How a VH/VL pair meets a mixed basic and aromatic surface on an AraC/XylS-type domain

The target is an HTH araC/xylS-type domain-containing protein from a Verrucomicrobiota bacterium, a member of a family whose helix-turn-helix domains typically bind DNA. The site considered here is chemically mixed. Greasy side chains lie on its helices, an exposed loop carries aromatic rings, and lysines and arginine sit around them among small polar groups. A binder therefore has to bury hydrophobic surface, answer positive charge and satisfy polar backbone, all at once. The structures and the rankings below are all computed predictions; nothing here was measured in an assay.

Target sequence: MSPKNYINAMRLNGVHKQLRGAQPGQIRVADAANNWGFWHMGQFAADYRKLFGENPSATLGCNAQPCKPTCPFRSKCLICRA

The binder is an antibody Fv, numbered sequentially along each chain.

Starting VH and VL: VH: QVQLVQSGAEVKKPGSSVKVSCKASGGSIADHVISWVRQAPGQGLEWMGWIFLSIDGDNYAQKFQGRVIITADESSNTAYMELNSLKSEDTAVYYCAKKRLPDDDGDDDDTGSALDIWGQGTMVTVSS VL: DIVLTQTPLSLPVSLGDQASISCRSSQSSLHSDGNTYLHWYLQKPGQSPKLLIYKASNRFSGVPDRFSGSGSGTDFTLKISRVEAEDLGVYFCSQASRSDLTTFGAGTKLELK

The predicted pose of the binder on its target:
Amino acid sequence: MSPKNYINAMRLNGVHKQLRGAQPGQIRVADAANNWGFWHMGQFAADYRKLFGENPSATLGCNAQPCKPTCPFRSKCLICRA
Amino acid sequence: QVQLVQSGAEVKKPGSSVKVSCKASGGSIADHVISWVRQAPGQGLEWMGWIFLSIDGDNYAQKFQGRVIITADESSNTAYMELNSLKSEDTAVYYCAKKRLPDDDGDDDDTGSALDIWGQGTMVTVSS
Amino acid sequence: DIVLTQTPLSLPVSLGDQASISCRSSQSSLHSDGNTYLHWYLQKPGQSPKLLIYKASNRFSGVPDRFSGSGSGTDFTLKISRVEAEDLGVYFCSQASRSDLTTFGAGTKLELK
């Protein structure tokens, strides 16, 4: 893993953690991405999806209820993350 | 590859609104940052804002904040730009354009901020 | 916030000449990831703009080798080694910053003497 890829993965994990910890409406995905040093939303979203298997908006949209099968933002909600 | 086709020319009166469409083909609108850029006759390019459904996000240039609404409809694969309270100085060609996204896992191919595909432009004329 | 100053605004040339166009940014275009988000576009008469150079020095697909970009920080140059008729038009530099905020330079018109 190159140093650049390692730092990028750290930043992506930071965004992921921030989005998991927020309710919809508490933060915009773009603001979370900026907080972790991502300026360009297309590249950010592509890298995020590659690492986490879902779009950033889906991560935020499924925070409302843990372990519920009815997340409207993706077919596979992160339901059983403790 | 993705192609962007815009709605036809419009003539509007001052104080009215215009809504320009930008239909994508060859790929999903939801996977791209769609930007809107205008060009007054004989003038340069002026960025207006963008929409990106994958992050449920949009952003606007400060000059247009409060007057422009950028939306997209995934089911019709179409982005829209609505400009309200039109004035004669809003006479321009309005372009949609998309930012390049990487299609594969290439560490050296970071071109996601450049506008690689542009629509043909939509002339909007605002006159009495 | 960011201002891109292009010089010259008009560049009269003869076919076969070398042409050089400058773009100066009021703020560094270097991102903390090591990339420079400054791009060049050509708008030929009656056409939409087309991407020529991305990230200061990378030629976009299909762009001839006579186009080259260079520069870093705040000062950038687009060079055409031998101007051809299809190169005439208006050249714009552009810088993207946080949240994909985008700025364009005023343009440089490359035209025949």
């Amino acid at each position: 893993m190159s140093p650049k890829n390692y730092i990028n993965a750290m930043r992506l994990n930071g965004v992921h953690k921030q989005l998991r910890g927020a309710q919809p409406g508490q933060i915009r995905v773009a603001d979370a991405a900026n907080n972790w040093g991502f300026w360009h939303m297309g590249q950010f979203a592509a890298d995020y999806r590659k690492l986490f298997g879902e779009n950033p908006s889906a991560t935020l949209g499924c925070n409302a209820q843990p372990c519920k099968p009815t997340c409207p933002f993706r077919s596979k909600c992160l339901i059983c993350r403790a | 590859q993705v192609q962007l086709v815009q709605s036809g020319a419009e003539v509007k009166k001052p104080g009215s609104s215009v809504k320009v469409s930008c239909k994508a083909s060859g790929g999903s609108i939801a996977d791209h940052v769609i930007s809107w850029v205008r060009q007054a006759p004989g003038q340069g390019l002026e960025w207006m804002g963008w929409i990106f459904l994958s992050i449920d996000g949009d952003n606007y240039a400060q000059k247009f904040q409060g007057r422009v609404i950028i939306t997209a409809d995934e089911s019709s694969n179409t982005a829209y730009m609505e400009l309200n309270s039109l004035k004669s100085e809003d006479t321009a060609v309005y372009y949609c354009a998309k930012k390049r996204l990487p299609d594969d896992d290439g560490d050296d191919d970071d071109t996601g901020s450049a506008l690689d595909i542009w629509g043909q432009g939509t002339m909007v004329t605002v006159s009495s | 916030d960011i201002v891109l100053t292009q010089t010259p605004l008009s560049l009269p040339v003869s076919l076969g000449d070398q042409a050089s166009i400058s773009c100066r940014s009021s703020q560094s275009s270097l991102h903390s990831d090591g990339n420079t988000y400054l791009h060049w576009y050509l708008q030929k008469p009656g056409q939409s703009p087309k991407l020529l150079i991305y990230k200061a020095s990378n030629r976009f697909s299909g762009v001839p080798d006579r186009f080259s970009g260079s520069g870093s920080g705040t000062d950038f140059t687009l060079k055409i080694s031998r101007v051809e008729a299809e190169d005439l038009g208006v050249y714009f530099c552009s810088q993207a910053s946080r949240s994909d905020l985008t700025t364009f330079g005023a343009g440089t018109k490359l035209e025949l003497k």

Each mutant is built from the current lead, at first the starting design, and its substitutions are kept only if it is predicted to bind better. The model does not settle on a reliable placement for the starting design, so its contacts cannot be listed.

1. The first mutant combines VH I55L, in CDR-H2, with VL D100Y, in CDR-L3. What I55 and D100 touch in the starting design is unresolved. Together, I55L and D100Y are predicted to render the binder less potent than the current lead, which stays unchanged. The mutant has no dependable pose either, so the contacts do not explain the drop. Leucine keeps the greasy character of isoleucine, whereas tyrosine replaces a small acid with a large neutral ring, but the pair cannot be separated.

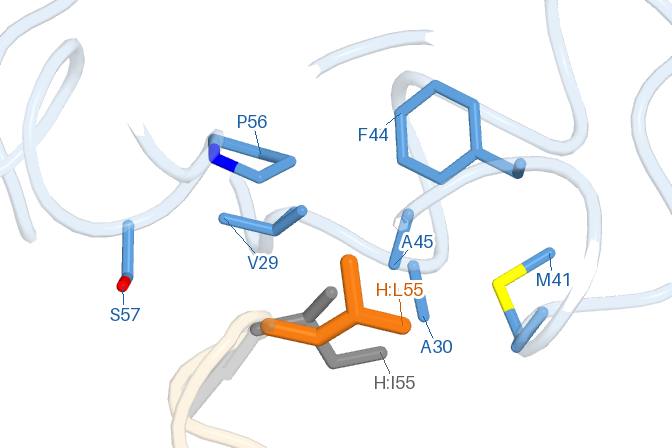
Close-up of VH I55L, with the old side chain in gray, the new one in orange and target residues including V29, M41, F44 and P56 in blue. Dashes in these pictures mark polar contacts in a single prediction; a bond that most other predictions lack is treated as absent in the text.

2. Next come VH S54T, in CDR-H2, and VL A96Q, in CDR-L3. The contacts of S54 and A96 are still undefined. The effect of the two substitutions on binding is predicted to be neutral, and the current lead is retained. No trustworthy interface emerges for the mutant. Threonine keeps serine's hydroxyl and adds only a methyl group, which may be why little changes at 54; nothing visible accounts for the tolerance of glutamine at 96.

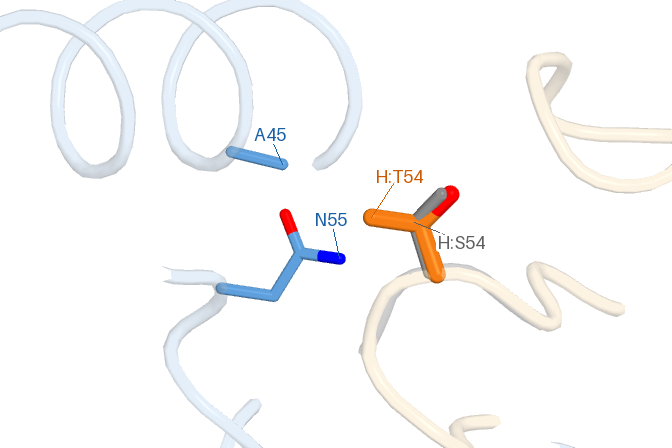
Close-up of VH S54T, with the old binder laid onto the new pose and target residues A45 and N55 drawn.

3. This mutant carries VH L53E, in CDR-H2, and VH D104F, in CDR-H3. Neither L53 nor D104 has an assigned partner in the current lead. With both substitutions evaluated, this binder is predicted to bind more weakly than the current lead, so neither is carried forward. Its pose remains uncertain. One plausible reason is that D104F removes a negative charge from a binder facing a basic surface, though L53E adds one elsewhere and its share is unknown.

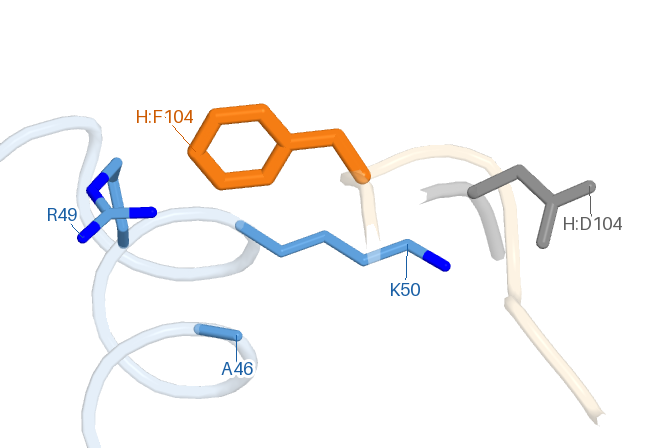
Close-up of VH D104F, with target residues A46, R49 and K50 drawn.

4. Two CDR-H2 positions change together here: VH F52W and VH S54G. The model gives no firm contacts for F52 or S54 beforehand. Introduced into the binder, the pair gives an affinity that is predicted to be compromised, and the current lead stands. The new W52 and G54 cannot be placed with confidence. Tryptophan is bulkier than phenylalanine and glycine is more flexible than serine, so either could disturb the loop, but this remains a guess.

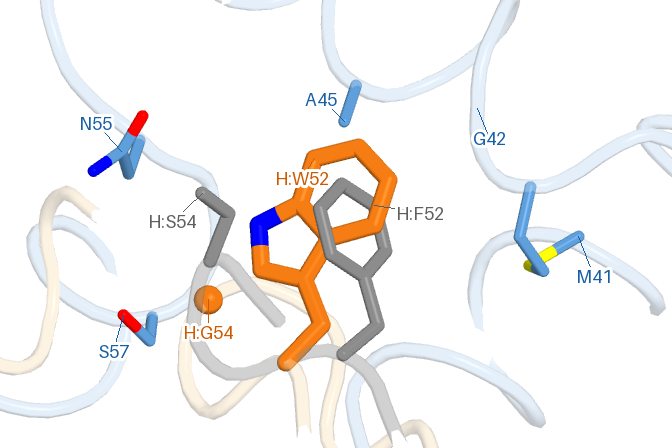
Close-up of VH F52W and S54G, with target residues M41, G42, A45, N55 and S57 drawn.

5. VH F52L, in CDR-H2, is paired with VH P102S, in CDR-H3. The old F52 and P102 have no resolved contacts. The two substitutions are predicted to enhance affinity for the target, and this mutant becomes the current lead, carrying both forward. An interface now comes into focus: L52 rests against target M41, while S102 hydrogen-bonds to target Q43 through both its backbone and its side chain. Serine probably helps by offering a polar side chain that proline lacks, but the gain belongs to the pair.

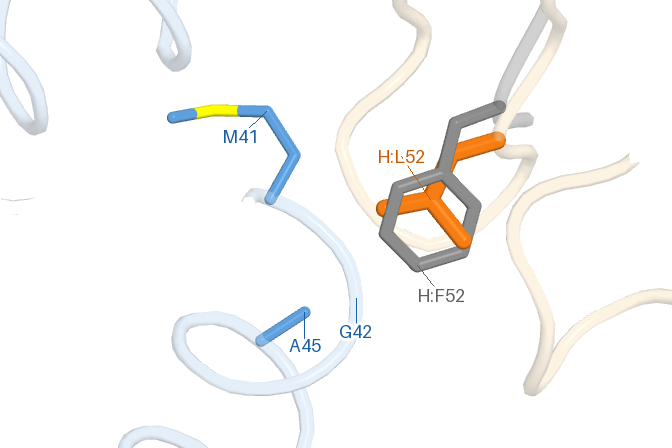
Close-up of VH F52L, with target residues M41, G42 and A45 drawn.

6. The following mutant joins VH L101P, in CDR-H3, to VL Y37H, in CDR-L1. In the current lead, L101 lies against target G42 and Y37 against target H40. The double mutant's binding is predicted to underperform the current lead, which is kept. Both contacts disappear along with a reliable pose. Proline is more rigid and less extended than leucine, and histidine is smaller than tyrosine, so lost packing on both chains is a reasonable inference.

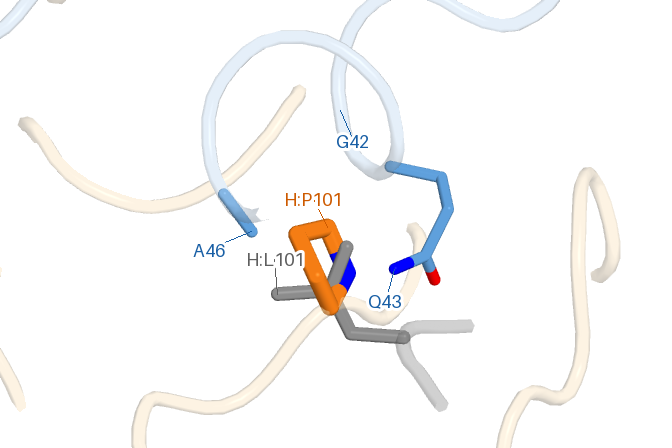
Close-up of VH L101P, with target residues G42, Q43 and A46 drawn.

7. VH S102Y, in CDR-H3, now appears with VL D100P, in CDR-L3. S102 makes its backbone and side-chain hydrogen bonds to target Q43. D100 pairs backbone to backbone with target W39, packs against H40, and uses its side chain to hydrogen-bond to the backbone of M41. S102Y and D100P are predicted to render the binder far less potent than the current lead, so both are dropped. No secure placement survives. Proline's side chain cannot form the hydrogen bond that D100 makes, which probably contributes, as may the bulk of tyrosine.

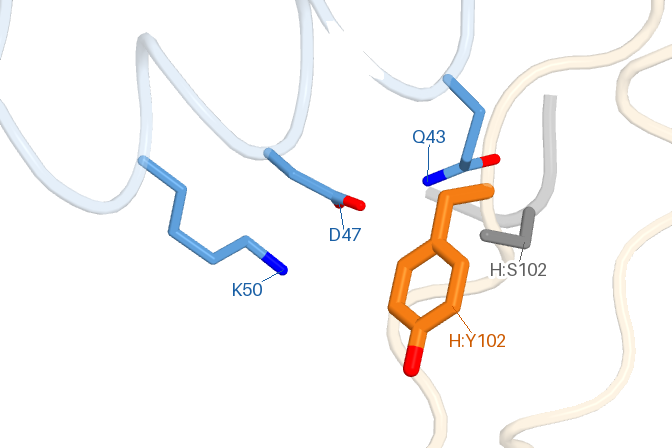
Close-up of VH S102Y, with target residues Q43, D47 and K50 drawn.

8. Here VH S54A, in CDR-H2, accompanies VL S99N, in CDR-L3. S54 packs on target N55 and hydrogen-bonds through its backbone to both the backbone and the side chain of S57; S99 hydrogen-bonds to target N34. The effect of the pair on binding is predicted to be positive, and the mutant becomes the current lead with A54 and N99 in place. A54 preserves all the listed contacts of S54, suggesting that the serine hydroxyl is dispensable. N99 keeps the bond to N34 and adds a backbone-to-backbone bond with W39. That extra bond may help, but the two substitutions are not separated.

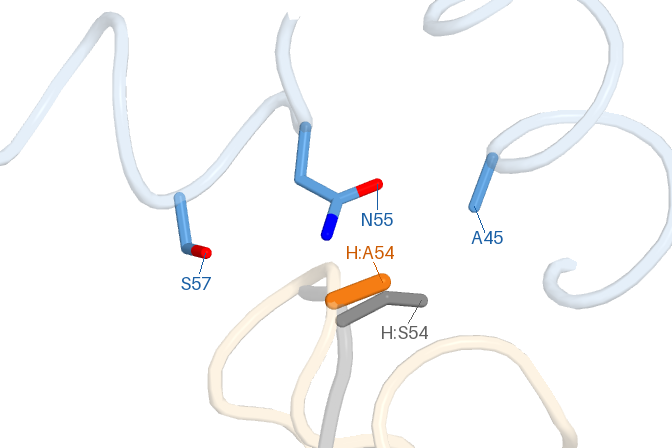
Close-up of VH S54A, with target residues A45, N55 and S57 drawn.

9. VH A54S restores serine in CDR-H2, alongside VH S113G in CDR-H3. A54 has the N55 and S57 contacts just described, and S113 packs on target H40. Evaluated together, the substitutions give a binder predicted to bind more weakly than the current lead, which holds. S54 again reproduces every contact of A54, while G113 scarcely reaches H40. Glycine has no side chain to cover the histidine, so the loss there is the likelier visible cause, though a cost from serine cannot be excluded.

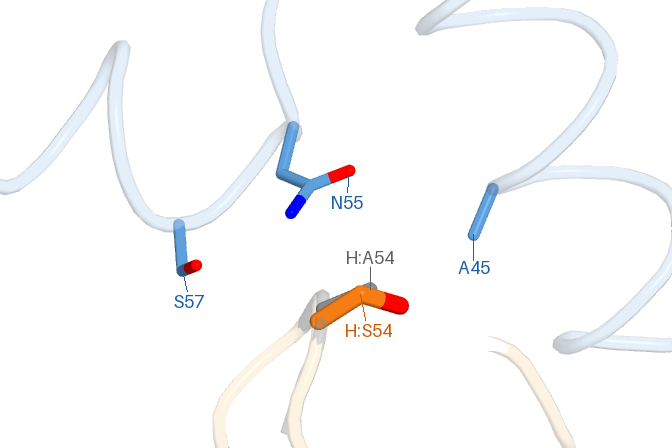
Close-up of VH A54S, with target residues A45, N55 and S57 drawn.

10. In this mutant VH I55N, in CDR-H2, is combined with VH D105N, in CDR-H3. I55 is buried against target V29, M41, F44 and P56, whereas D105 has no stable contact. Introduced into the binder, the two give an affinity predicted to be severely compromised, and the current lead is unchanged. The model no longer finds a convincing pose. Placing a polar asparagine where isoleucine meets a greasy pocket is the probable problem, although D105N was not tested alone.

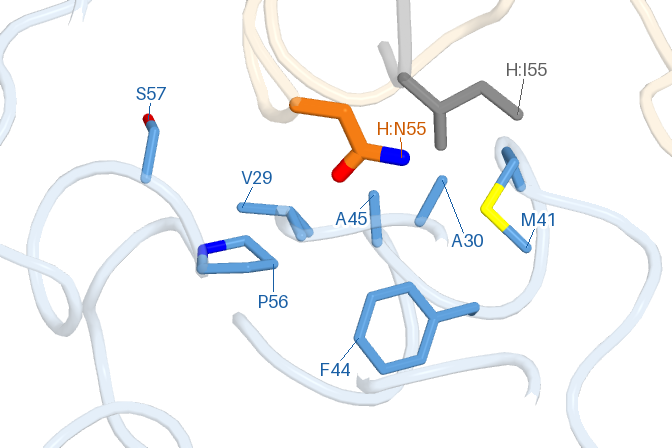
Close-up of VH I55N, with target residues V29, A30, M41, F44, A45, P56 and S57 drawn.

11. VH G112F, in CDR-H3, is introduced with VL R98D, in CDR-L3. G112 touches nothing consistently, and R98 packs on target W39. The substitutions are predicted to enhance affinity for the target, and the mutant takes over as the current lead, bringing F112 and D98 with it. F112 still has no stable contact, and D98 packs on W39 as arginine did. The visible gains lie elsewhere: VH T111 now packs on target H40, and VL Y37 hydrogen-bonds to it. These may account for the improvement, but they do not show which substitution produces it.

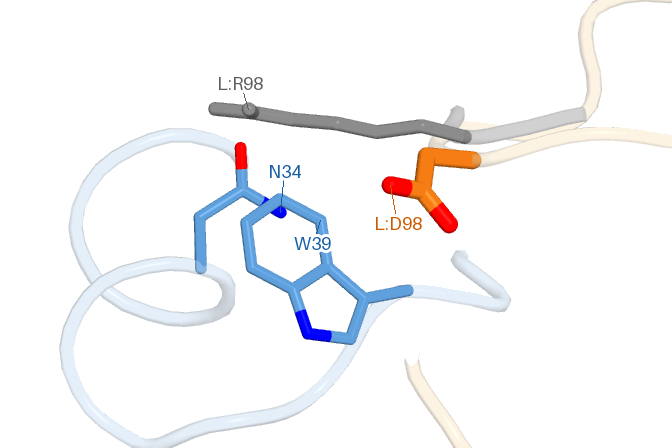
Close-up of VL R98D, with target residues N34 and W39 drawn.

12. VH A54K, in CDR-H2, is joined by VL S32L, in CDR-L1. A54 retains its packing on target N55 and backbone bonds to S57, and S32 packs on W39. The double mutant's binding is predicted to fall far short of the current lead, which remains in force. Neither new residue can be placed reliably. Lysine brings length and positive charge to a tight spot on a target already rich in basic residues, a likely source of trouble; the part played by L32 is unclear.

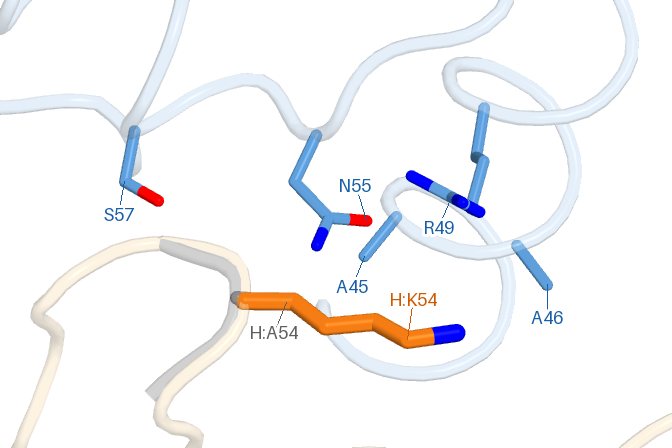
Close-up of VH A54K, with target residues A45, A46, R49, N55 and S57 drawn.

13. VH V33W, in CDR-H1, is coupled with VH D104Q, in CDR-H3. V33 only grazes target G42, while D104 forms a salt bridge with K50. V33W and D104Q are predicted to render the binder much less potent than the current lead, and neither is kept. W33 does gain packing on H40, M41 and G42, but Q104 has no lasting contact. Also lost are the packing of VH D31 on R49 and L101 on A46, and the S102 backbone bond to Q43. Neutral glutamine cannot replace the salt bridge, so the added tryptophan contacts probably do not repay what is lost.

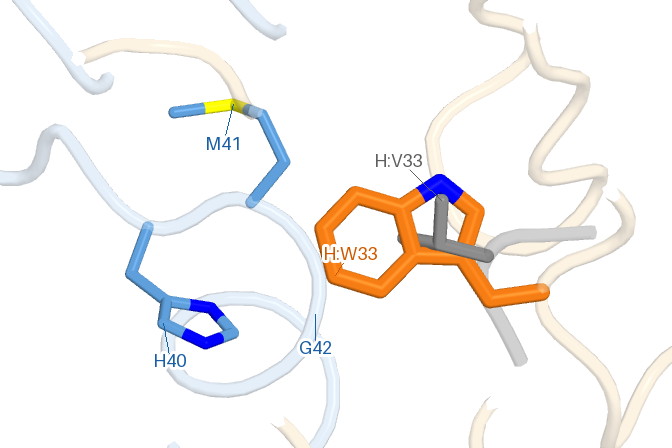
Close-up of VH V33W, with target residues H40, M41 and G42 drawn.

14. Two CDR-L1 substitutions come together: VL H31L and VL D33H. H31 packs on target W39 and H40, and D33 hydrogen-bonds to H40. Their combined effect on binding is predicted to be neutral, so the current lead is not replaced. L31 loses steady contact, while H33 now packs on W39. The new aromatic contact may offset those given up, which would suggest that this part of VL can meet the loop in more than one way.

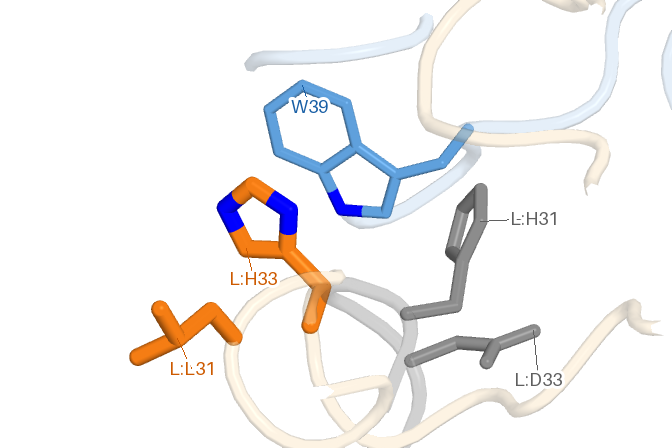
Close-up of VL H31L and D33H, with the old binder laid onto the new pose and target residue W39 drawn.

15. VH L53M and VH I55F both alter CDR-H2. L53 makes only marginal contact with target S57; I55 fills the surface formed by V29, M41, F44 and P56. With both evaluated, this binder is predicted to bind far more weakly than the current lead, which is retained. No dependable interface remains. Phenylalanine is hydrophobic but larger and flatter than isoleucine, so a poor fit at 55 is the likelier explanation, with some doubt left by L53M.

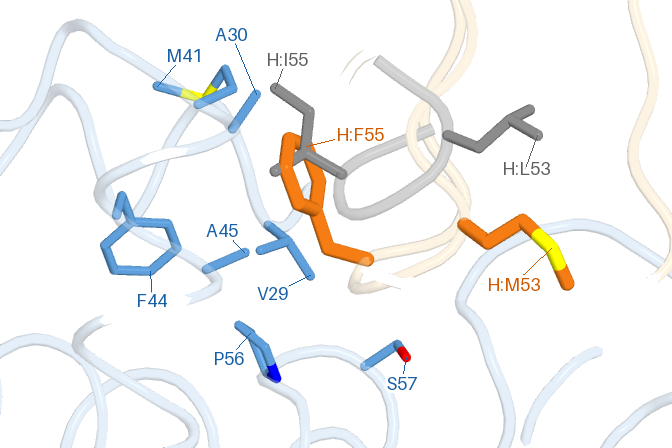
Close-up of VH I55F and L53M, with target residues V29, A30, M41, F44, A45, P56 and S57 drawn.

16. The last mutant changes neighbors in CDR-L3: VL N99S and VL D100N. N99 hydrogen-bonds to target N34 and pairs backbone to backbone with W39, while the D100 side chain hydrogen-bonds to the backbone of M41. Introduced into the binder, the pair gives an affinity predicted to be drastically compromised, and the current lead stays. S99 has no stable contact, and N100 makes only faint ones with W39, H40 and M41. The packing of VH W50 on M41 and VL D98 on W39 is lost too. Shorter serine and uncharged asparagine probably hold this edge less well, but their effects are not separable.

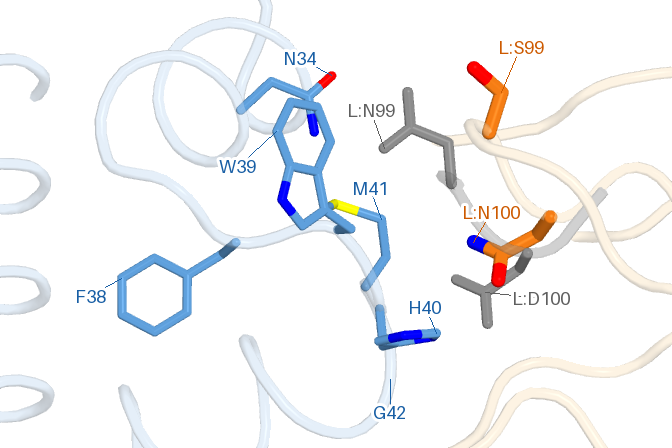
Close-up of VL D100N and N99S, with target residues N34, F38, W39, H40, M41 and G42 drawn.

The overall best is the mutant with VH G112F and VL R98D, which also carries VH F52L, P102S and S54A and VL S99N. It is predicted to bind far better than the starting design, through a confidently modelled interface.

Final VH and VL: VH: QVQLVQSGAEVKKPGSSVKVSCKASGGSIADHVISWVRQAPGQGLEWMGWILLAIDGDNYAQKFQGRVIITADESSNTAYMELNSLKSEDTAVYYCAKKRLSDDDGDDDDTFSALDIWGQGTMVTVSS VL: DIVLTQTPLSLPVSLGDQASISCRSSQSSLHSDGNTYLHWYLQKPGQSPKLLIYKASNRFSGVPDRFSGSGSGTDFTLKISRVEAEDLGVYFCSQASDNDLTTFGAGTKLELK

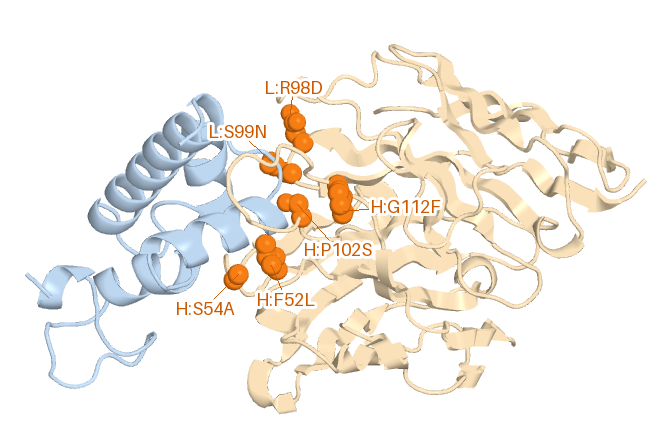
The whole final complex, with the target in pale blue, the binder in pale orange and the side chains that differ from the start as orange spheres.

What this target wants, as far as the predictions go, is a greasy center framed by acids and hydrogen bonds. In CDR-H2, they favor isoleucine at VH 55 against V29, M41, F44 and P56: leucine, asparagine and phenylalanine all accompany losses, though never alone. Leucine at 52 suits M41, and a small residue suits 54, where lysine coincides with a large loss; alanine seems at least as good as serine. In CDR-H3, leucine at 101 packs on G42 and A46, and serine at 102 reaches Q43. Acids at VH 31, 104 and 109 answer R49, K50 and K4; both replacements of D104 coincide with weaker predicted binding, while D31 and D109 were never varied. In VL, asparagine at 99 and aspartate at 100 hold N34, W39 and M41, and Y37 engages H40, while positions 31 and 33 appear more forgiving. The predictions advise against polar or oversized side chains at VH 55, added positive charge at VH 54, and loss of the acid at VL 100. Because every mutant paired two substitutions, these remain preferences to test one at a time.